The target was a DUF4845 domain-containing protein from unclassified Acidobacteriota.

Target sequence (residues written without a prefix): MKVLIKLLIVALIANGTWRVGTAYMSYYKFKDAVRETTQHRGTKSDAQIHDRVFELANEYDIPVTDENLTITRQEDHTIVDGSYIQPIDIVPTFRYNWPFKVHIDTFVDGGPLPTVR

Starting antibody Fv (heavy chain H: and light chain L:, each numbered sequentially): VH: EVQLQESGPSLVKPSQTLSLTCSVTGDEVSSGRWSWIRKFPGNKLEYMGYINFIGNTHYHPSLKSRISITRDTSKNQYYLQLNSVTTEDTATYYCARRSLAYWGQGTSVTVSS VL: DIVLTQSPATLSVTPGDSVSLSCRASQSVGKNLHWYQQKSHESPRLLIKYASTLTSGIPSRFSGSGSGTDFTLSINSVETEDFGMYFCQQRSVRLTTFGGGTKLEIK

Predicted starting complex, target first:
Amino acid sequence: MKVLIKLLIVALIANGTWRVGTAYMSYYKFKDAVRETTQHRGTKSDAQIHDRVFELANEYDIPVTDENLTITRQEDHTIVDGSYIQPIDIVPTFRYNWPFKVHIDTFVDGGPLPTVR
Amino acid sequence: EVQLQESGPSLVKPSQTLSLTCSVTGDEVSSGRWSWIRKFPGNKLEYMGYINFIGNTHYHPSLKSRISITRDTSKNQYYLQLNSVTTEDTATYYCARRSLAYWGQGTSVTVSS
Amino acid sequence: DIVLTQSPATLSVTPGDSVSLSCRASQSVGKNLHWYQQKSHESPRLLIKYASTLTSGIPSRFSGSGSGTDFTLSINSVETEDFGMYFCQQRSVRLTTFGGGTKLEIK
């Protein structure tokens, strides 16, 4: 039945699009949260920033480790750099290992407007 | 402050389904990651799985055929369902939140005829 | 799967002693290793996060060290309330695992 086959194909495409879309939503939510944290690092120690970044990864279901994500403090900015693999079941019988790259470079003096403005 | 409370039966017969509820206050189950953990007799901990902020679930491979974690955001609750239980599923069951910094009190479940 | 091996399984001490508990991972977890205390009839309590960061409200006699595969929880001058089970946990992969535990008991 050609109509039933077309409906099945549409359903499979819709499901795959949704699964890829939710993976990207997690990715962008994570990046936005990390950017916000590094912008407001202030007097936070490297350990506090590290703990917070990995806490956010856990919250947004991002499978990063110390081996594939690096946090580097520099004098006037913070760099979060790395990559991870997100397995996505595009269709019930096919899983694709979707690569994501993370590069966030924020200036610590680029936080909220100073009160002396 | 986040508070979690497990509830459900303390005795379940073999081959039946274990169903537990975690009631949450001070946070919303629609955010973050919400976990189930169990402690066997002999003080061994097993991470069973979680439900994330989207509603996607991830389970321990040994339980994948029998476990279901779901939520009801309107009641601010999430649930554990473990099918086809055996005496080896006798344990204390905990719900937990935020990288396991917040735990419920635990509920003891015995699987026995 | 990342296996966490805790040693010793049981550690008998007198209050006032200083002790170290070991946790070894089967592969590197970086600093994503956490320590819990569980007393009888209580839920686990987070002591140390990310190998060395002391959780708020935990006494300073507790400390953690290590990275990669070898981790240590140290207790300077054990007090009577410190007796119980201690577990390590890794969160470097999506499905976390726990160590087998170390029982700290009074000699």
């Amino acid at each position: 039945m050609k109509v039933l086959i077309k409906l099945l194909i549409v359903a499979l495409i819709a499901n795959g699009t949704w699964r890829v879309g939710t993976a990207y939503m997690s990715y962008y939510k994570f990046k936005d949260a990390v950017r916000e944290t590094t912008q407001h690092r202030g007097t936070k120690s490297d350990a506090q920033i590290h703990d917070r970044v990995f806490e956010l990864a856990n919250e947004y279901d991002i499978p990063v480790t110390d081996e594939n994500l690096t946090i580097t403090r520099q004098e006037d900015h913070t760099i979060v750099d790395g990559s991870y693999i997100q397995p996505i079941d595009i269709v019930p019988t096919f899983r694709y290992n979707w690569p994501f790259k993370v590069h966030i470079d924020t200036f610590v003096d680029g936080g909220p407007l100073p009160t002396v403005r | 402050e986040v508070q979690l409370q497990e509830s459900g039966p303390s005795l379940v017969k073999p081959s039946q389904t274990l169903s537990l509820t975690c009631s949450v206050t001070g946070d919303e189950v629609s955010s973050g990651r919400w976990s189930w953990i169990r402690k066997f007799p002999g003080n061994k901990l097993e991470y069973m799985g979680y439900i994330n902020f989207i509603g996607n679930t991830h389970y321990h491979p040994s339980l994948k055929s029998r476990i279901s974690i779901t939520r009801d955001t309107s009641k601010n609750q999430y649930y554990l369902q473990l099918n086809s239980v055996t005496t080896e599923d006798t344990a204390t069951y905990y719900c937990a939140r935020r990288s396991l910094a917040y735990w419920g009190q635990g509920t003891s479940v015995t699987v026995s005829s | 799967d990342i296996v966490l091996t805790q040693s010793p399984a049981t550690l008998s001490v007198t209050p006032g002693d200083s002790v170290s508990l070991s946790c070894r991972a089967s592969q590197s977890v970086g600093k994503n290793l956490h320590w819990y205390q569980q007393k009888s009839h209580e839920s686990p309590r987070l002591l140390i996060k990310y190998a060395s960061t002391l959780t708020s409200g935990i006494p300073s006699r507790f400390s953690g060290s290590g990275s990669g595969t070898d981790f240590t929880l140290s207790i300077n001058s054990v007090e009577t309330e410190d007796f119980g089970m201690y577990f390590c946990q890794q969160r470097s992969v999506r499905l976390t695992t726990f160590g087998g535990g170390t029982k700290l008991e009074i000699k």

All structures and effects described here are model predictions, untested by experiment.

## Round 1

Due to H:H58N and L:R94Y, the predicted interaction was neither reinforced nor undermined, and the starting design remained the incumbent. H:H58 had only grazed D61, and L:R94 had grazed D61 and Q86. Neither replacement found a lasting partner, so little seemed to be at stake, although H:F53 gained packing against M25.

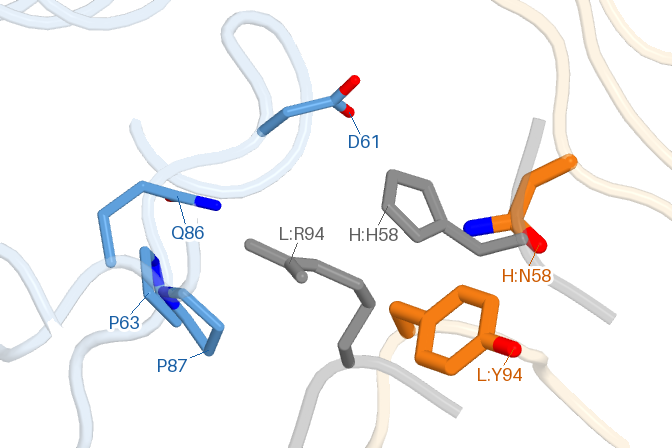
L:R94Y and H:H58N near target D61, P63, Q86 and P87, with old side chains gray, new ones orange and target residues blue. In every panel, a dashed line is a polar contact in that particular model; the discussion ignores those that don't recur across predictions.

## Round 2

Tried H:R33N with L:Y50E; binding to the target dropped sharply, per model. No reliable pose emerged, and the pair was discarded. In CDR-H1, H:R33 had hydrogen-bonded to N58 and formed a salt bridge with D61, which a neutral asparagine cannot do. In CDR-L2, L:Y50 had packed against D51 and F54, where glutamate would put acid beside acid. Either change could have been responsible.

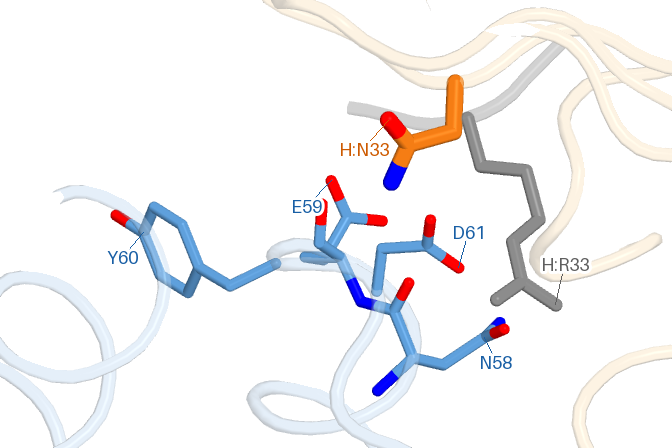
H:R33N, overlaid on the earlier pose, with target N58, E59, Y60 and D61.

## Round 3

Following L:V93P, the modelled complex was more stable, and the variant became the incumbent. The CDR-L3 valine had made no consistent contact, whereas proline packed against P63. H:F53 also picked up M25. The compact ring probably suited this nonpolar spot on the target loop, and may have stiffened CDR-L3 as well.

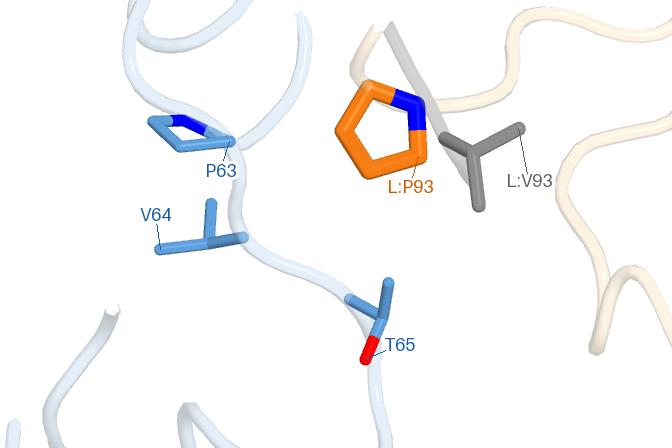
L:V93P beside target P63, V64 and T65.

## Round 4

With H:I54P included, the binder was predicted to track the incumbent closely, so the mutation was not kept. The CDR-H2 isoleucine had rested on helix residues T22 and M25, while proline reached only T22. New hydrogen bonds from H:N56 to W18 and T22 may have offset the lost packing.

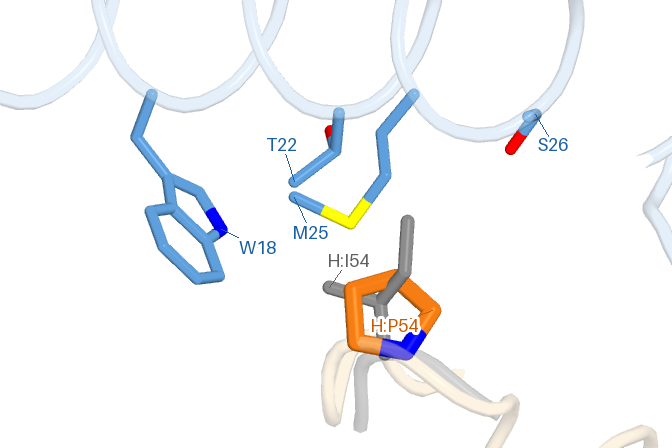
H:I54P with target W18, T22, M25 and S26.

## Round 5

Due to H:Y50W, the predicted interaction was severely undermined, and the incumbent stood. The CDR-H2 tyrosine had both packed against D61 and hydrogen-bonded to it; with tryptophan, the binder could not be placed with confidence. The indole is bulkier and lacks the hydroxyl, suggesting that this site needed tyrosine's particular shape and donor position.

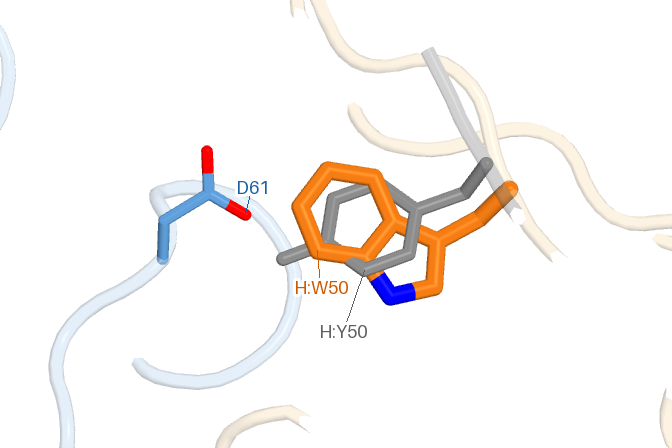
H:Y50W next to target D61.

## Round 6

Tried H:R33K, H:N56G and L:N32S; binding held steady, per model, and none was adopted. Lysine preserved arginine's salt bridge to D61 and its packing and hydrogen bonding at N58, though not a backbone hydrogen bond to E59. It apparently served as an adequate substitute cation.

H:N56 had merely brushed T22, and neither the glycine nor either residue at L:32 engaged the target. Elsewhere, H:I54 lost M25 and H:S99 lost its backbone bond to E59.

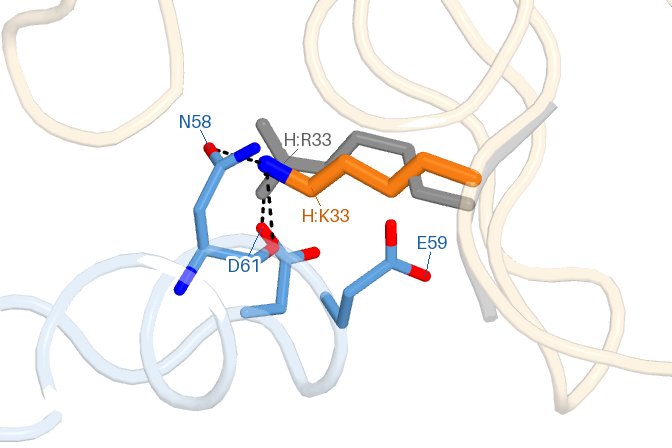
H:R33K with target N58, E59 and D61.

## Round 7

Following H:R33Y and H:Y50R, the modelled complex was far less stable, with no dependable pose, and both were dropped. The original residues had both held D61, one by salt bridge and the other by hydrogen bond and packing. Exchanging them kept the same chemical groups in the binder, which suggested that their placement mattered too.

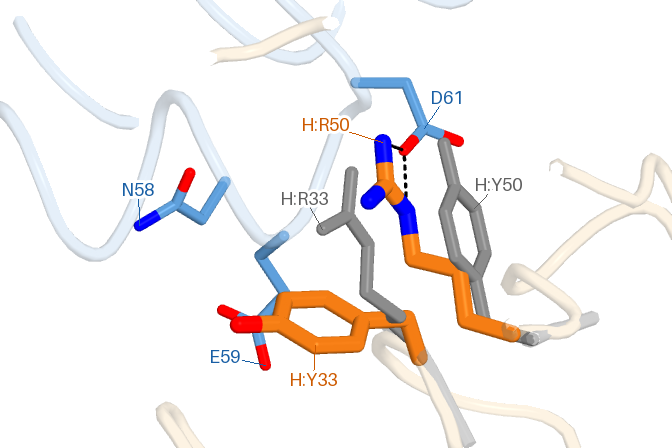
H:R33Y and H:Y50R with target N58, E59 and D61.

## Round 8

With H:N52D included, the binder was expected to underperform the incumbent badly, and asparagine stayed. This CDR-H2 residue had hydrogen-bonded to D61, while the variant yielded no trustworthy pose. Aspartate is nearly the same size, so the likely cause was chemical: an amide donor had become a negative charge facing another carboxylate.

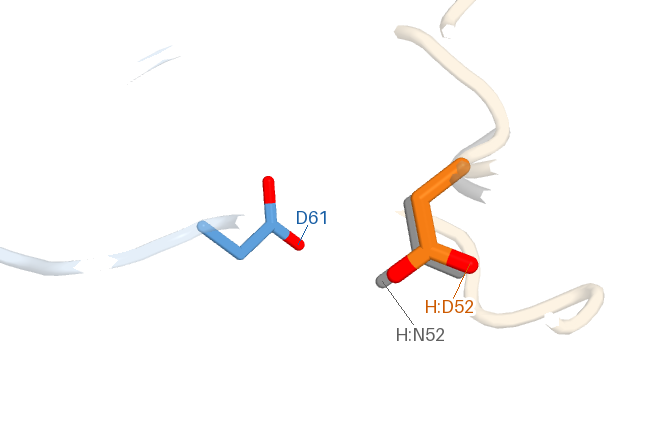
H:N52D, overlaid on the earlier pose, beside target D61.

## Round 9

Due to H:S99N, L:K31S and L:N32S, the predicted interaction was reinforced, and all three entered the incumbent. In CDR-H3, asparagine retained serine's hydrogen bond to N58 and added packing there, while giving up the backbone bond to E59. In CDR-L1, L:K31 had hardly reached D66, but serine hydrogen-bonded to it through both backbone and side chain. L:S32, at a previously idle position, only skimmed D66.

Salt bridges also appeared from H:R98 to E55 and from L:K49 to D51, while H:R33 lost E59, H:F53 lost M25 and L:Y50 lost a bond to the E55 backbone. A better fit to the acidic surface plausibly explained the gain, but no single mutation could be credited.

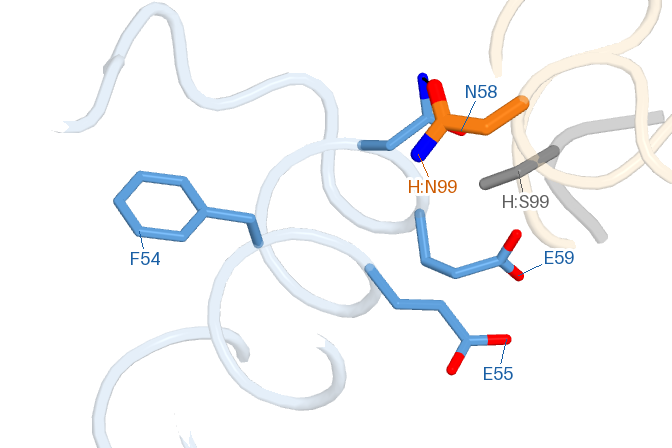
H:S99N with target F54, E55, N58 and E59.

## Round 10

Tried L:Y50N; binding fell steeply, per model, and the mutation was rejected. In the incumbent, this tyrosine lay against the target's H50, and without it no convincing pose was found. A small amide probably could not replace the broad ring on this helix, a reading that also fitted the glutamate in round 2.

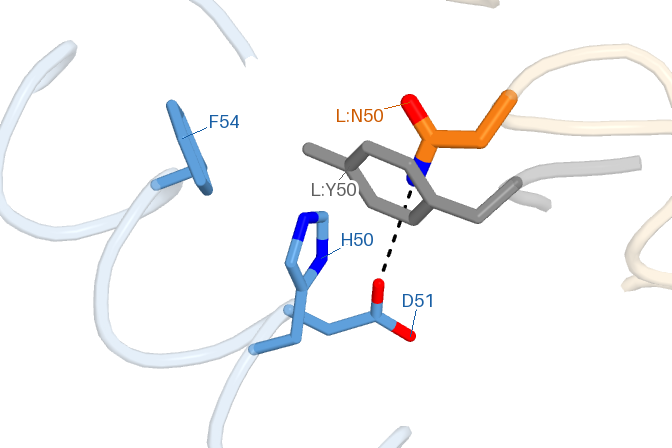
L:Y50N with target H50, D51 and F54.

## Round 11

Following H:G32N and H:F53L, the modelled complex was much less stable, and the incumbent was unchanged. The variant's placement was too uncertain to read contacts from. H:F53 in CDR-H2 had packed against S26 and Y60, and leucine may have been a poor stand-in for its flat ring. H:G32 had only marginal contact with E59, but a side chain there could have strained CDR-H1.

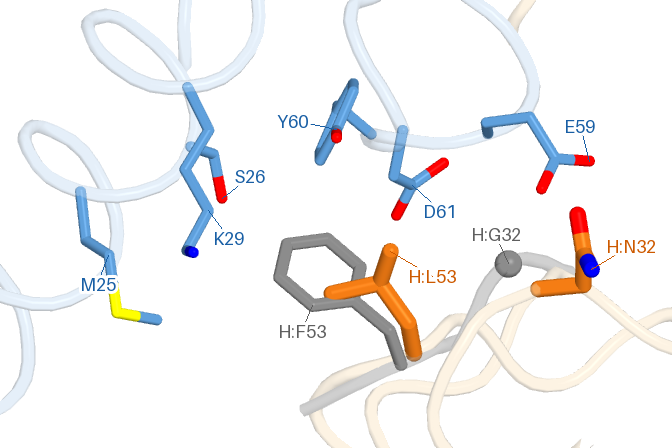
H:F53L and H:G32N, overlaid on the earlier pose, with target S26, K29, E59 and Y60.

## Round 12

With H:G32R, H:N52T and L:R94S included, the binder was predicted to fall far short of the incumbent, and the set was discarded. No credible pose remained. H:N52 had packed against and hydrogen-bonded to D61, while L:R94 had by then formed a salt bridge with D61 and a hydrogen bond with Q86. The shorter replacements may not have reached those partners, and arginine added bulk at the glycine beside E59. These effects could not be separated.

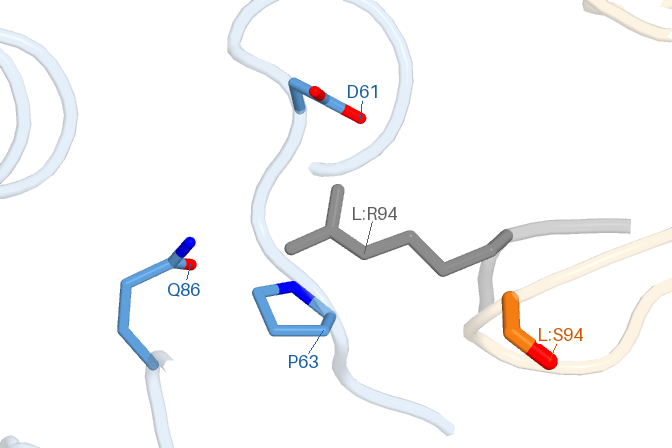
L:R94S, overlaid on the earlier pose, with target D61, P63 and Q86.

## Round 13

Due to H:R33F and L:G30S, the predicted interaction was greatly weakened, and neither was kept. The binder again lacked a well-defined pose. H:R33 had packed on N58 and paired with D61, whereas L:G30 had only lightly touched D66 and E67. Losing the cation was the likelier cause, as with asparagine and tyrosine at H:33, though each had come with another mutation.

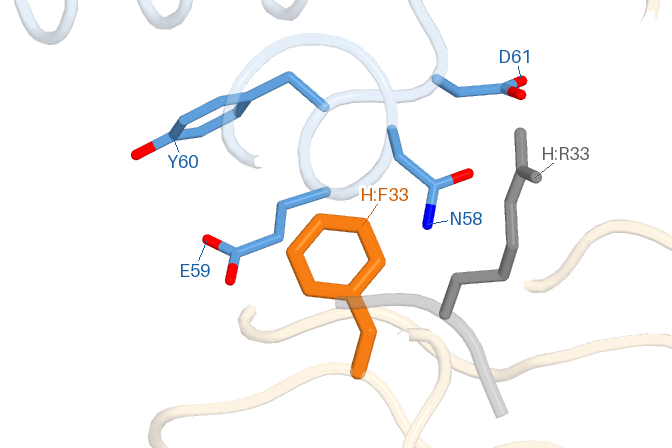
H:R33F with target N58, E59, Y60 and D61.

## Round 14

Tried H:F53M; binding dropped heavily, per model, so phenylalanine was retained. Its packing on S26 and Y60 gave way to an unresolved pose. Methionine is hydrophobic but flexible and nonaromatic. Together with the leucine in round 11, this suggested that the site wanted a rigid ring and that hydrophobicity alone was insufficient.

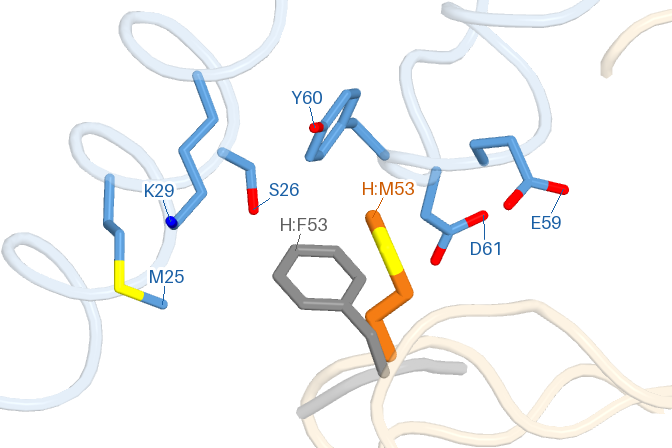
H:F53M, overlaid on the earlier pose, with target M25, S26, K29 and Y60.

## Round 15

Following H:R33K and L:R94F, the modelled complex was more stable, and this variant became the incumbent. Lysine kept the D61 salt bridge and N58 packing, and added a hydrogen bond to N58 and packing on D61, although H:N99 lost its own bond to N58. At L:94, arginine's polar contacts with D61 and Q86 were traded for phenylalanine packing against P63 and P87.

Aromatic rings sit well against prolines, which may have contributed. Neither mutation was tried alone, however, and tyrosine at L:94 had brought no gain in round 1, in a different background that lacked L:P93.

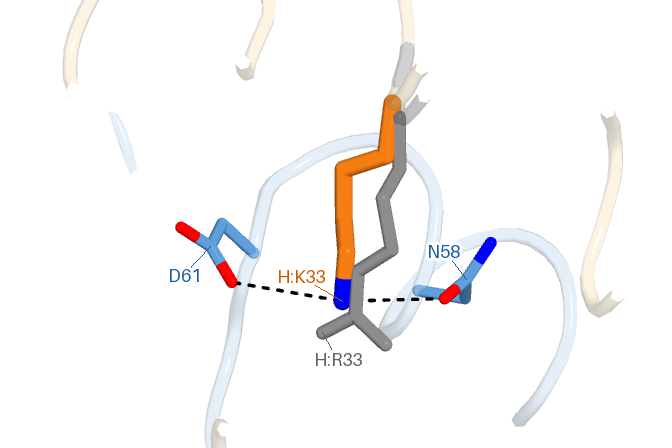
H:R33K with target N58 and D61.

## Round 16

With L:R91Q and L:S92N included, the binder was expected to roughly match the incumbent, which stayed in place. Neither CDR-L3 position had been in regular contact. Glutamine hydrogen-bonded to the F54 backbone and packed on N58, which asparagine only grazed. H:F53 gained K29, and L:Y50 and L:T53 gained D51. Against this, H:K33 and H:N52 lost packing on D61 and H:R98 lost its E55 salt bridge, so gains and losses apparently cancelled.

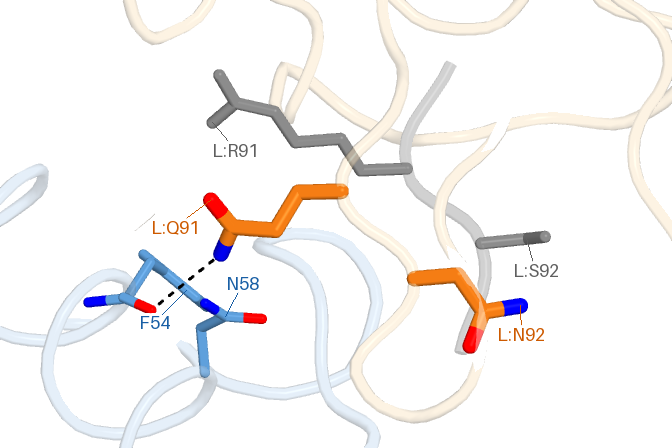
L:R91Q and L:S92N with target F54 and N58.

## Round 17

Due to H:G32S, H:Y50W and L:G30R, the predicted interaction was strongly undermined, and all were rejected. The pose could not be established. H:Y50W, which removed the tyrosine holding D61, had been enough to do this in round 5. The result therefore said little about H:G32, at the edge of E59, or L:G30, whose backbone had hydrogen-bonded to E67.

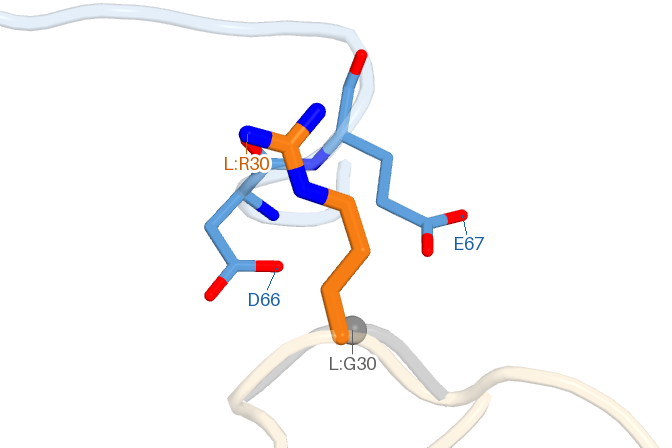
L:G30R, overlaid on the earlier pose, with target D66 and E67.

## Round 18

Tried H:E28S with L:S92N; binding dropped, per model, and the incumbent was kept. Neither position held the target before or after, so direct contacts did not explain the decline. Elsewhere, H:N52 lost packing on D61, L:K49 lost packing on D51, H:K33 shifted its hydrogen bond to the N58 backbone, and H:F53 gained K29.

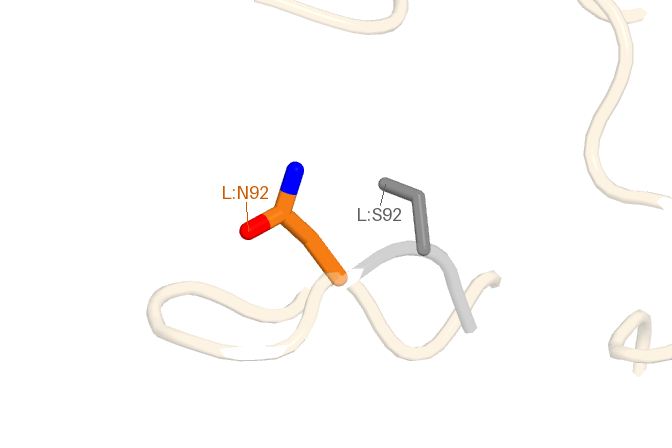
L:S92N, with no target residue near enough to be drawn.

## Final design and what the target favors

The best design came from round 15 and carried H:R33K, H:S99N, L:K31S, L:N32S, L:V93P and L:R94F. It was predicted to bind far better than the start, with moderate confidence in the modelled interface.

Final sequence: VH: EVQLQESGPSLVKPSQTLSLTCSVTGDEVSSGKWSWIRKFPGNKLEYMGYINFIGNTHYHPSLKSRISITRDTSKNQYYLQLNSVTTEDTATYYCARRNLAYWGQGTSVTVSS VL: DIVLTQSPATLSVTPGDSVSLSCRASQSVGSSLHWYQQKSHESPRLLIKYASTLTSGIPSRFSGSGSGTDFTLSINSVETEDFGMYFCQQRSPFLTTFGGGTKLEIK

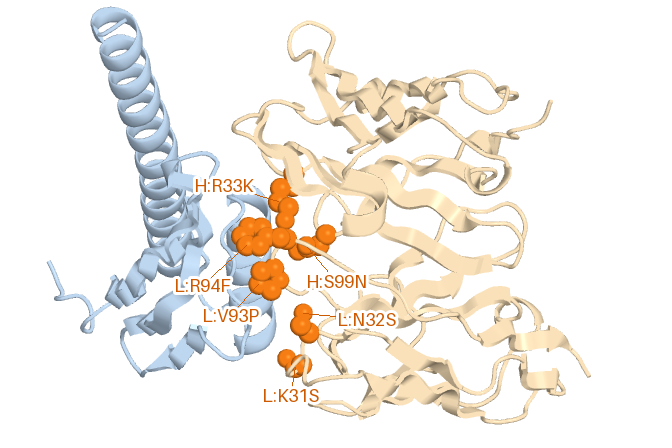
The whole final complex, with the target pale blue, the binder pale orange and side chains that differ from the start as orange spheres.

The predictions favored an interface centered on D61 and N58, with lysine or arginine at H:33, tyrosine at H:50 and asparagine at H:52. They also favored aromatic rings on the flanking helices: H:F53 against S26 and Y60, and L:Y50 against the target's H50 and F54. H:54 was more forgiving, taking isoleucine or proline against T22.

The improved designs placed nonpolar rings, L:P93 and L:F94, over P63, T65 and P87, a small hydrogen-bonding serine at L:31 against D66, and asparagine at H:99 against N58. Of these, only L:P93 was tried on its own. H:R97, H:R98 and L:K49 supplied positive charge for E59, E55 and D51, although H:R98 also lay near the like-charged R52.

The predictions disfavored an acid facing D61, tryptophan at H:50, and nonaromatic residues at H:53 or L:50. Every variant that lost the cation at H:33, or the glycine at H:32 or L:30, also fared badly, but always alongside other mutations, so those cautions were less certain.